Student: How can a small helical binder grip a site made largely of strands and loops, where greasy side chains lie among charges and exposed backbone? The target is a BON domain-containing protein from Hyphomicrobiales.

Target: MVIRFSGSDDASFGRQDHGHEAVGAAVSNALSAAYDIDASAITVSVVGSYVVLSGFVRSPVERQRAEDVAGEIVGENYVRSRLLYPRIS

Starting minibinder, 90 residues: HLSGEERKKAEEEAERRIFINFAKKLIALLREAYAREDVERLEMGLSWFRQLLPEAQYWKKRSPEARRLVNELERLVKAAEALVAERRAQ

Computed backbone of the complex, before any changes:
């Protein structure tokens, strides 16, 4: 059974602070647990109905992995990525 | 619930906080890499600063906290560029 995240009414767009903290923590924990992601420079924020991933990763592959991990928890349509990877040259 | 104007203000505040976090993490990274003379990590940090530059300029004008952090970032970047240039010339 998948745990459903929902607001109890439509008027509560920004009032899901308790749910926001739990969702943010779940995503942050999942990123830290992933063996192929260095999450130490990633910040997880909840903005409106989105989880925003911001910060620094080492490669485009790591960026995609982080986005995938977050999407597994909240749905891919609810992830916004602000992750940067270096372009050395 | 939030009005359209209140939602826009909250979104702008969230974007400001996201940028502040970017700036703080980059400052810490550059300071550590500089102290260790870690040229490769300095180059990574310079790349990240370049990518953040438009947002840095935007928030420098609109947030005293961001202005302070961007000024510090600019000093660290200048020092990092000098060290990288010196080491790559050798």
């Amino acid at each position: 059974m998948v745990i459903r995240f929902s607001g109890s009414d439509d008027a509560s767009f920004g009032r899901q602070d308790h749910g926001h903290e739990a969702v943010g923590a779940a995503v942050s924990n999942a990123l830290s647990a992933a063996y192929d992601i260095d999450a130490s420079a990633i910040t997880v924020s909840v903005v409106g109905s989105y989880v925003v991933l911001s910060g620094f990763v080492r490669s485009p592959v790591e960026r995609q992995r982080a986005e995938d991990v977050a999407g597994e928890i909240v749905g891919e349509n609810y992830v916004r990525s602000r992750l940067l990877y270096p372009r050395i040259s | 619930h939030l009005s359209g104007e209140e939602r826009k203000k909250a979104e702008e505040e969230a974007e400001r906080r996201i940028f502040i976090n970017f700036a703080k993490k980059l400052i810490a990274l550059l300071r550590e890499a500089y102290a260790r003379e870690d040229v490769e990590r300095l180059e990574m940090g310079l790349s990240w600063f370049r990518q953040l530059l438009p947002e840095a300029q935007y928030w420098k004008k609109r947030s005293p906290e961001a202005r302070r952090l961007v000024n510090e970032l600019e000093r660290l970047v200048k020092a990092a560029e000098a060290l990288v240039a010196e080491r790559r010339a050798q």

Tutor: It has to cover the grease while satisfying the polar groups. All structures and outcomes here are computed predictions, not measurements. Each round makes substitutions in the best binder so far, the parent sequence.

Student: What is the expected outcome of p.Gln51Ile?

Tutor: Probably greatly diminished binding. Gln51, on binder helix 2, touches target Leu84 and hydrogen-bonds to the target's Tyr85 backbone. Isoleucine's side chain cannot make that bond, which may be why no reliable complex emerges.

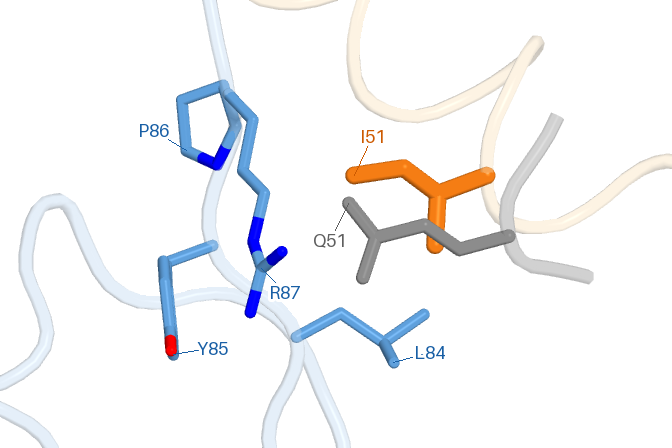
Substitution p.Gln51Ile, old side chain gray and new orange, with target Leu84 to Arg87 in blue. The close-ups each come from a single predicted structure, whose polar contacts are dashed; the text goes by what most predictions agree on, which may be fewer bonds.

Student: Is p.Glu55Asp tighter or looser than the parent sequence?

Tutor: Neither; predicted affinity roughly matches, so the parent sequence stays. Glu55 on helix 2 forms a salt bridge with target Arg82, which the shorter aspartate hardly reaches. The bridge seems dispensable.

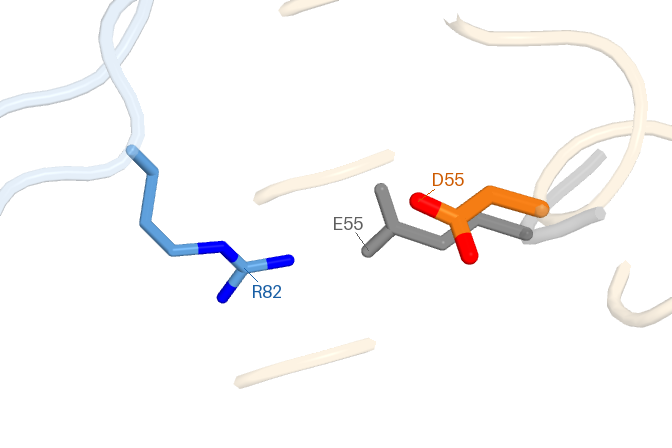
Substitution p.Glu55Asp beside target Arg82.

Student: How is binding affected by p.Glu15Arg with p.Phe22Lys?

Tutor: Very negatively, in the prediction, with no dependable placement. On helix 1, Glu15 pairs with target Arg82, while Phe22 covers target Ser54, Gly55, Phe56, Arg82 and Leu84. Either new positive charge might repel that arginine.

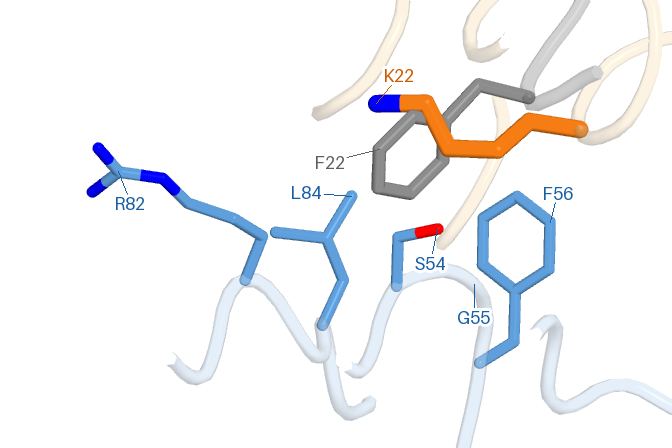
Substitution p.Phe22Lys near target Phe56, Arg82 and Leu84.

Student: What verdict would you give p.Gln51Met with p.Glu55Lys?

Tutor: Unfavourable; predicted binding drops sharply, and the pose is uncertain. Methionine cannot keep the bond to target Tyr85, and lysine brings like charge toward target Arg82. Either could be responsible.

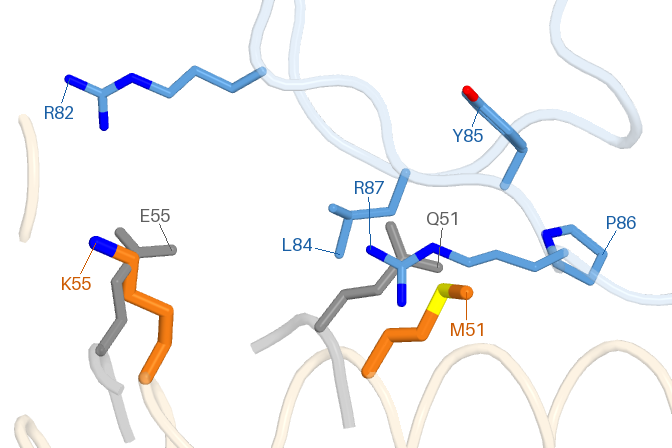
Substitutions p.Gln51Met and p.Glu55Lys near target Arg82 and Tyr85.

Student: Weaker or stronger with p.Ala14Met and p.Gln51Tyr?

Tutor: Much weaker, as modelled, without a convincing complex. Ala14 on helix 1 rests against target Val47. Both replacements add bulk, and tyrosine probably cannot reproduce glutamine's backbone bond, but their effects are inseparable.

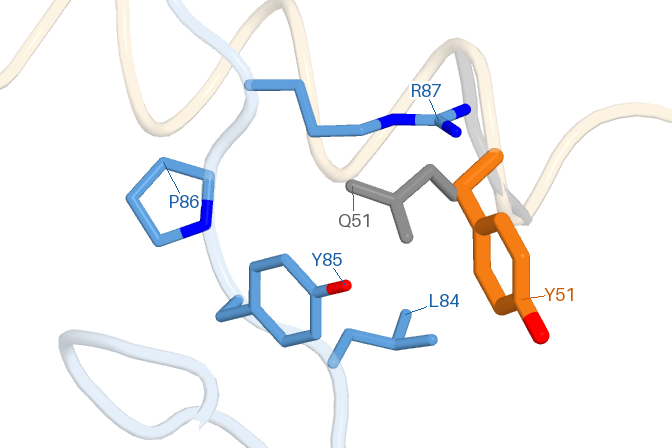
Substitution p.Gln51Tyr, overlaid on the earlier pose, with target Leu84 to Arg87.

Student: What should I expect from p.Phe22Met with p.Leu26Tyr?

Tutor: Probably diminished binding. On helix 1, Met22 gives up target Arg82 and Leu84, while Tyr26 still meets target Phe56. Binder Trp48 also leaves target Leu84, and binder Ser47 loses its backbone bond. New contacts with target Ile42 and Asp38 apparently fail to compensate.

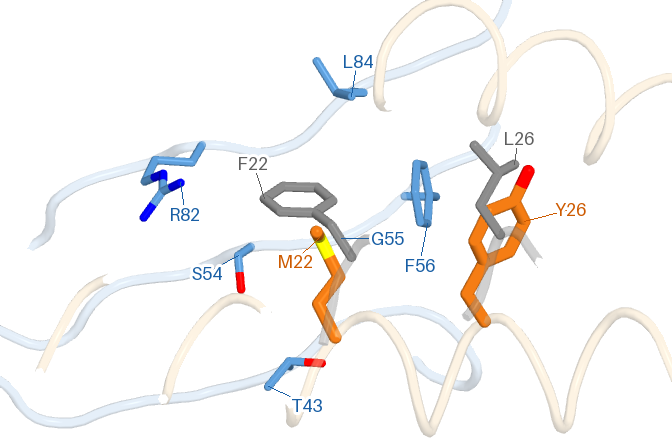
Substitutions p.Phe22Met and p.Leu26Tyr around target Phe56 and Leu84.

Student: Tighter or looser with p.Leu52Tyr?

Tutor: Far looser, by prediction, with no settled pose. Leu52 on helix 2 nestles against target Phe56 and Leu84, where a larger, hydroxyl-tipped ring may not fit.

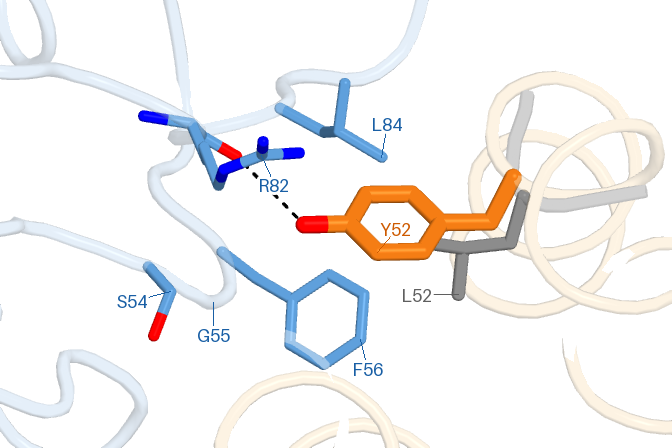
Substitution p.Leu52Tyr beside target Phe56 and Leu84.

Student: How does p.Ser47Trp affect binding?

Tutor: Very negatively, as computed. Ser47 on helix 2 hydrogen-bonds to the target's Arg87 backbone. Tryptophan plausibly obstructs that close approach, and the binder can no longer be placed reliably.

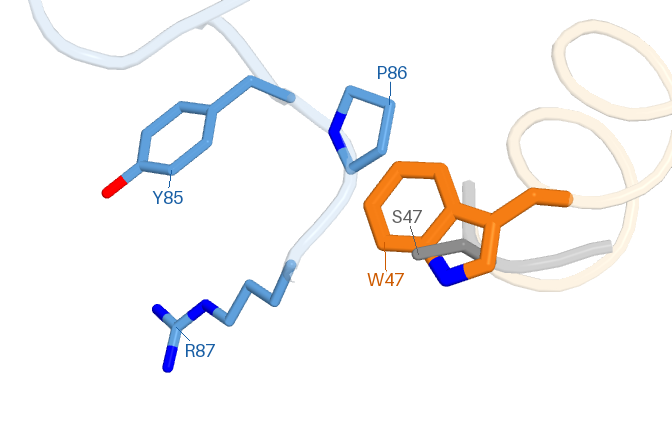
Substitution p.Ser47Trp beside target Tyr85, Pro86 and Arg87.

Student: Your verdict on p.Gly4Pro with p.Glu11Tyr?

Tutor: Favourable; predicted binding goes up, and this becomes the parent sequence. Neither original helix 1 residue holds a steady target contact. Tyr11 now lies against target Val47, and binder Trp48 gains a hydrogen bond to the target's Leu84 backbone. Pro4 makes no lasting contact but might stiffen the helix's start, so neither substitution earns sole credit.

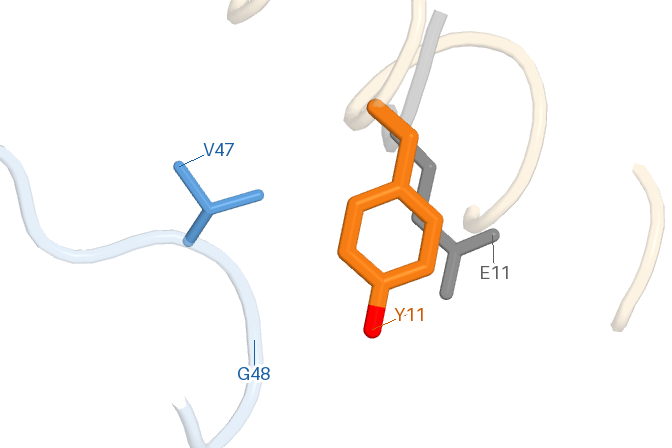
Substitution p.Glu11Tyr beside target Val47 and Gly48.

Student: Weaker or stronger with p.Asn21Gln and p.Leu52His?

Tutor: Much weaker, by prediction, with no trustworthy arrangement. Asn21 on helix 1 only grazes target Thr43. Polar histidine against target Phe56 and Leu84 is the likelier culprit, though it isn't tested alone.

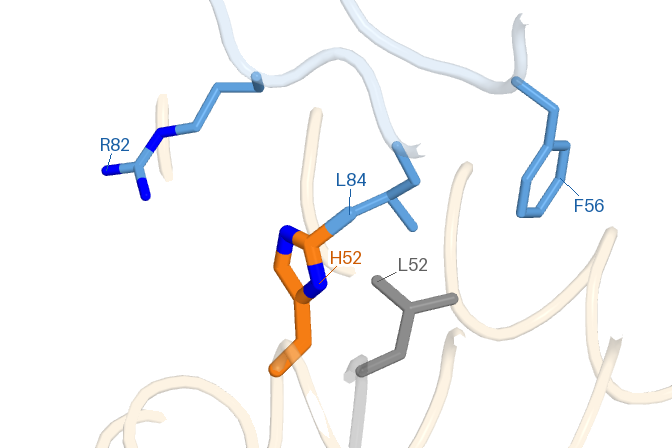
Substitution p.Leu52His near target Phe56, Arg82 and Leu84.

Student: What is expected of p.Leu52Ala?

Tutor: Probably greatly diminished binding, and no clear pose. Alanine is presumably too short to span target Phe56 and Leu84. Alongside the tyrosine result, this suggests that leucine's size and shape matter.

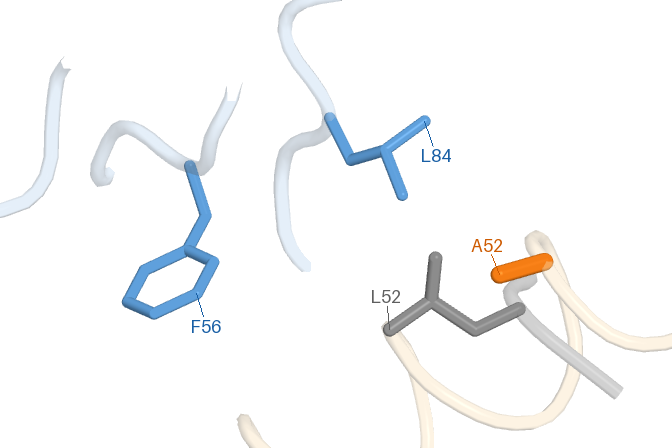
Substitution p.Leu52Ala beside target Phe56 and Leu84.

Student: Is p.Phe22Leu with p.Gln51Met tighter or looser?

Tutor: Far looser, as modelled. Leu22 keeps target Ser54 through Phe56 but loses Arg82 and Leu84, and binder Leu52 leaves target Phe56. Met51 still touches target Leu84 and Arg87, without the Tyr85 bond. Lost packing and lost hydrogen bonding may both contribute.

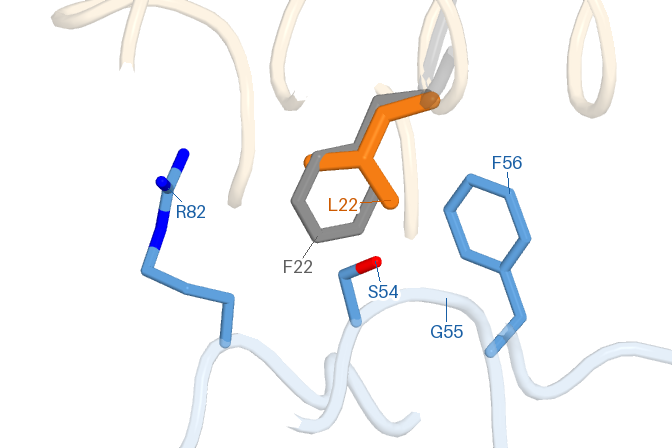
Substitution p.Phe22Leu, old binder overlaid on the new pose, near target Ser54 to Phe56.

Student: How is binding affected by p.Phe22Ser with p.Leu26Val?

Tutor: Very negatively, in the prediction, with no credible complex. Both original residues press against target Phe56, and shrinking them together probably leaves that ring poorly covered.

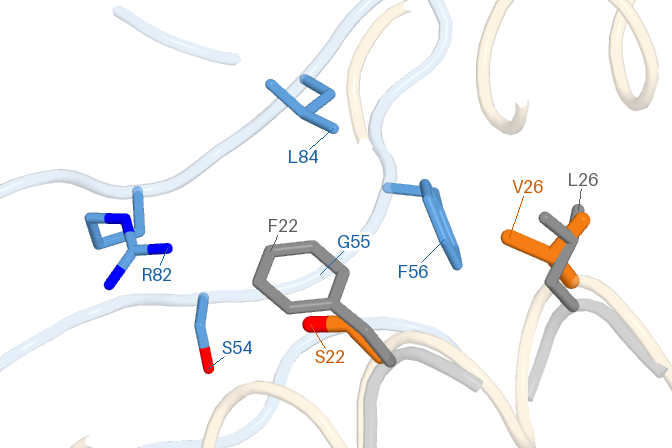
Substitutions p.Phe22Ser and p.Leu26Val, overlaid on the earlier pose, near target Phe56 and Leu84.

Student: What verdict for p.Leu29Phe with p.Met44Asn?

Tutor: Unfavourable; predicted binding goes down. On helix 1, Phe29 loses leucine's contact with target Phe56. On helix 2, Asn44 still meets target Pro86, though a polar amide may suit that ring less. Binder Glu15's salt bridge and Trp48's backbone bond disappear, while binder Arg7 gains a bridge to target Asp10.

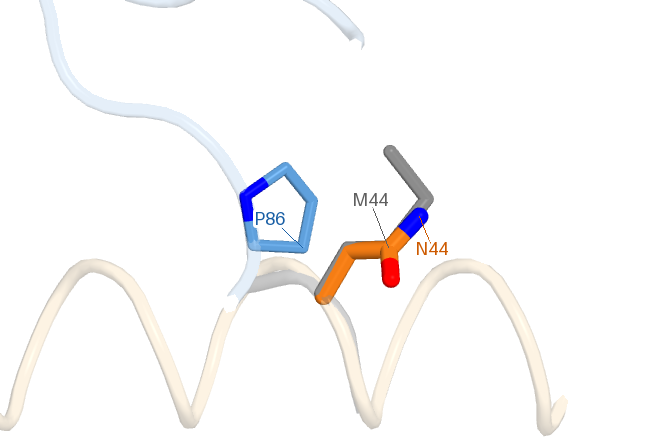
Substitution p.Met44Asn, old binder overlaid on the new pose, beside target Pro86.

Student: Weaker or stronger with p.Arg50Leu?

Tutor: Neither, as modelled, so the parent sequence stays. Arg50 on helix 2 only brushes target Arg87 and Ser89. Leucine makes no lasting contact, but there is apparently little to lose.

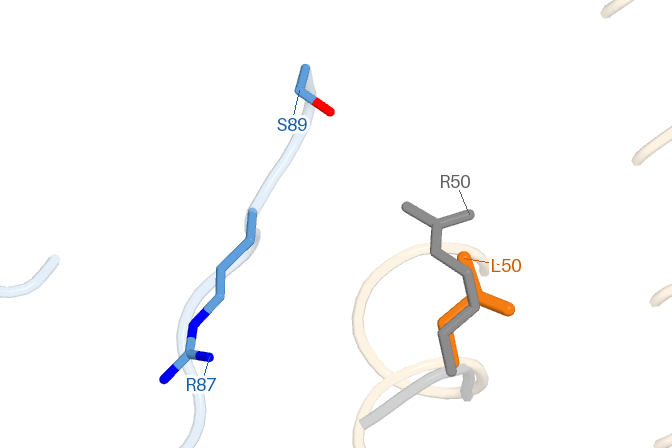
Substitution p.Arg50Leu near target Arg87 and Ser89.

Student: What is the expected outcome of p.Ser47Glu?

Tutor: Probably diminished binding. Serine sits against target Pro86 and bonds to the target's Arg87 backbone, whereas glutamate merely skims both. Binder Trp48's backbone bond also goes. Like tryptophan, glutamate may be too large here.

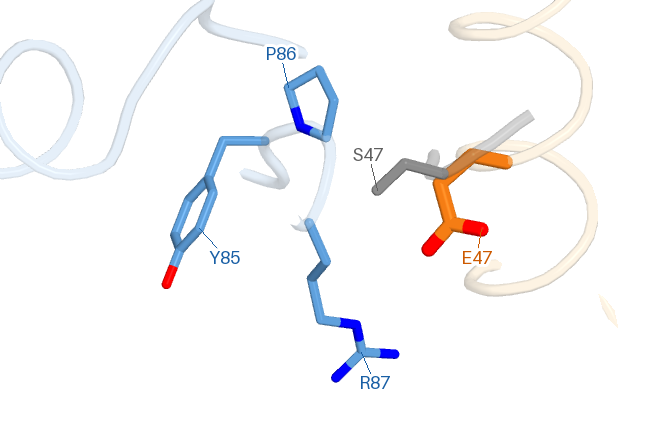
Substitution p.Ser47Glu beside target Tyr85, Pro86 and Arg87.

Student: Tighter or looser with p.Arg50His?

Tutor: Neither; predicted affinity is about level, and the parent sequence remains. Histidine, like leucine, holds no steady target contact, suggesting a peripheral position.

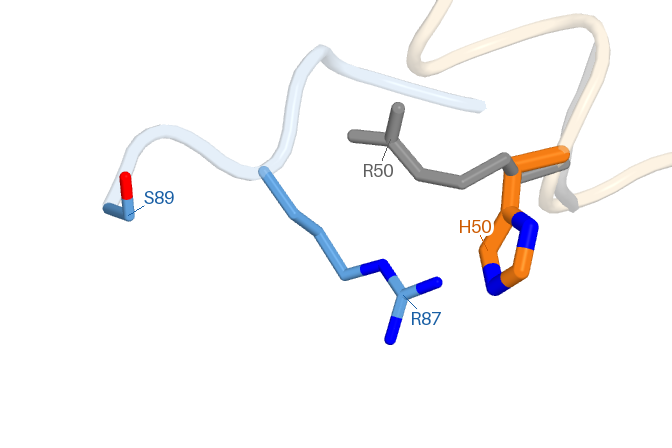
Substitution p.Arg50His near target Arg87 and Ser89.

Student: How is binding affected by p.Phe22Met?

Tutor: Positively, as computed, making a new parent sequence. Met22 releases target Arg82 but keeps Ser54 through Phe56 and Leu84. Binder Leu2, Ala10 and Tyr11 gain contact with target Phe13, perhaps because flexible methionine lets the binder settle differently. The earlier methionine variant carries Tyr26 and lacks Pro4 and Tyr11, and either difference could explain its decline.

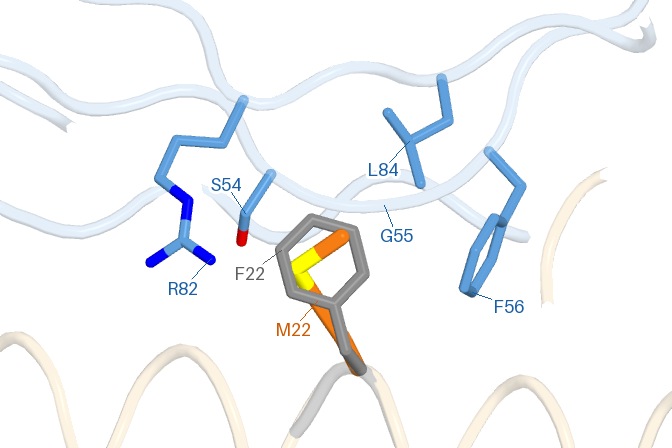
Substitution p.Phe22Met, old binder overlaid on the new pose, near target Phe56, Arg82 and Leu84.

Student: Which design is best overall?

Tutor: The one carrying p.Gly4Pro, p.Glu11Tyr and p.Phe22Met. It is predicted to bind far better than the start, with a confidently modelled interface.

Final sequence: HLSPEERKKAYEEAERRIFINMAKKLIALLREAYAREDVERLEMGLSWFRQLLPEAQYWKKRSPEARRLVNELERLVKAAEALVAERRAQ

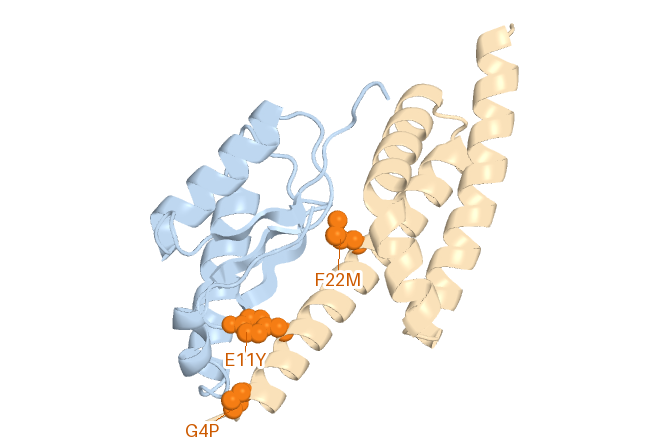
The final complex, target pale blue and binder pale orange, with side chains that differ from the start as orange spheres.

Student: So what does this target want from a binder?

Tutor: The predictions favour closely fitted hydrophobic cover over target Phe56 and Leu84, supplied by binder Met22, Leu26, Leu29, Trp48 and Leu52. They also favour hydrogen bonds from binder Trp48, Gln51 and Ser47 to the backbone of target Leu84, Tyr85 and Arg87, respectively. Binder Tyr11, introduced together with Pro4, extends the interface over target Val47 and Phe13.

Binder position 50 tolerates change, and position 55 accepts a shorter acid. The predictions argue against enlarging Ser47, removing Gln51's amide, or making Leu52 much larger or smaller. Less certainly, since the evidence comes from paired substitutions, they discourage polar residues at position 22 and positive charges facing target Arg82.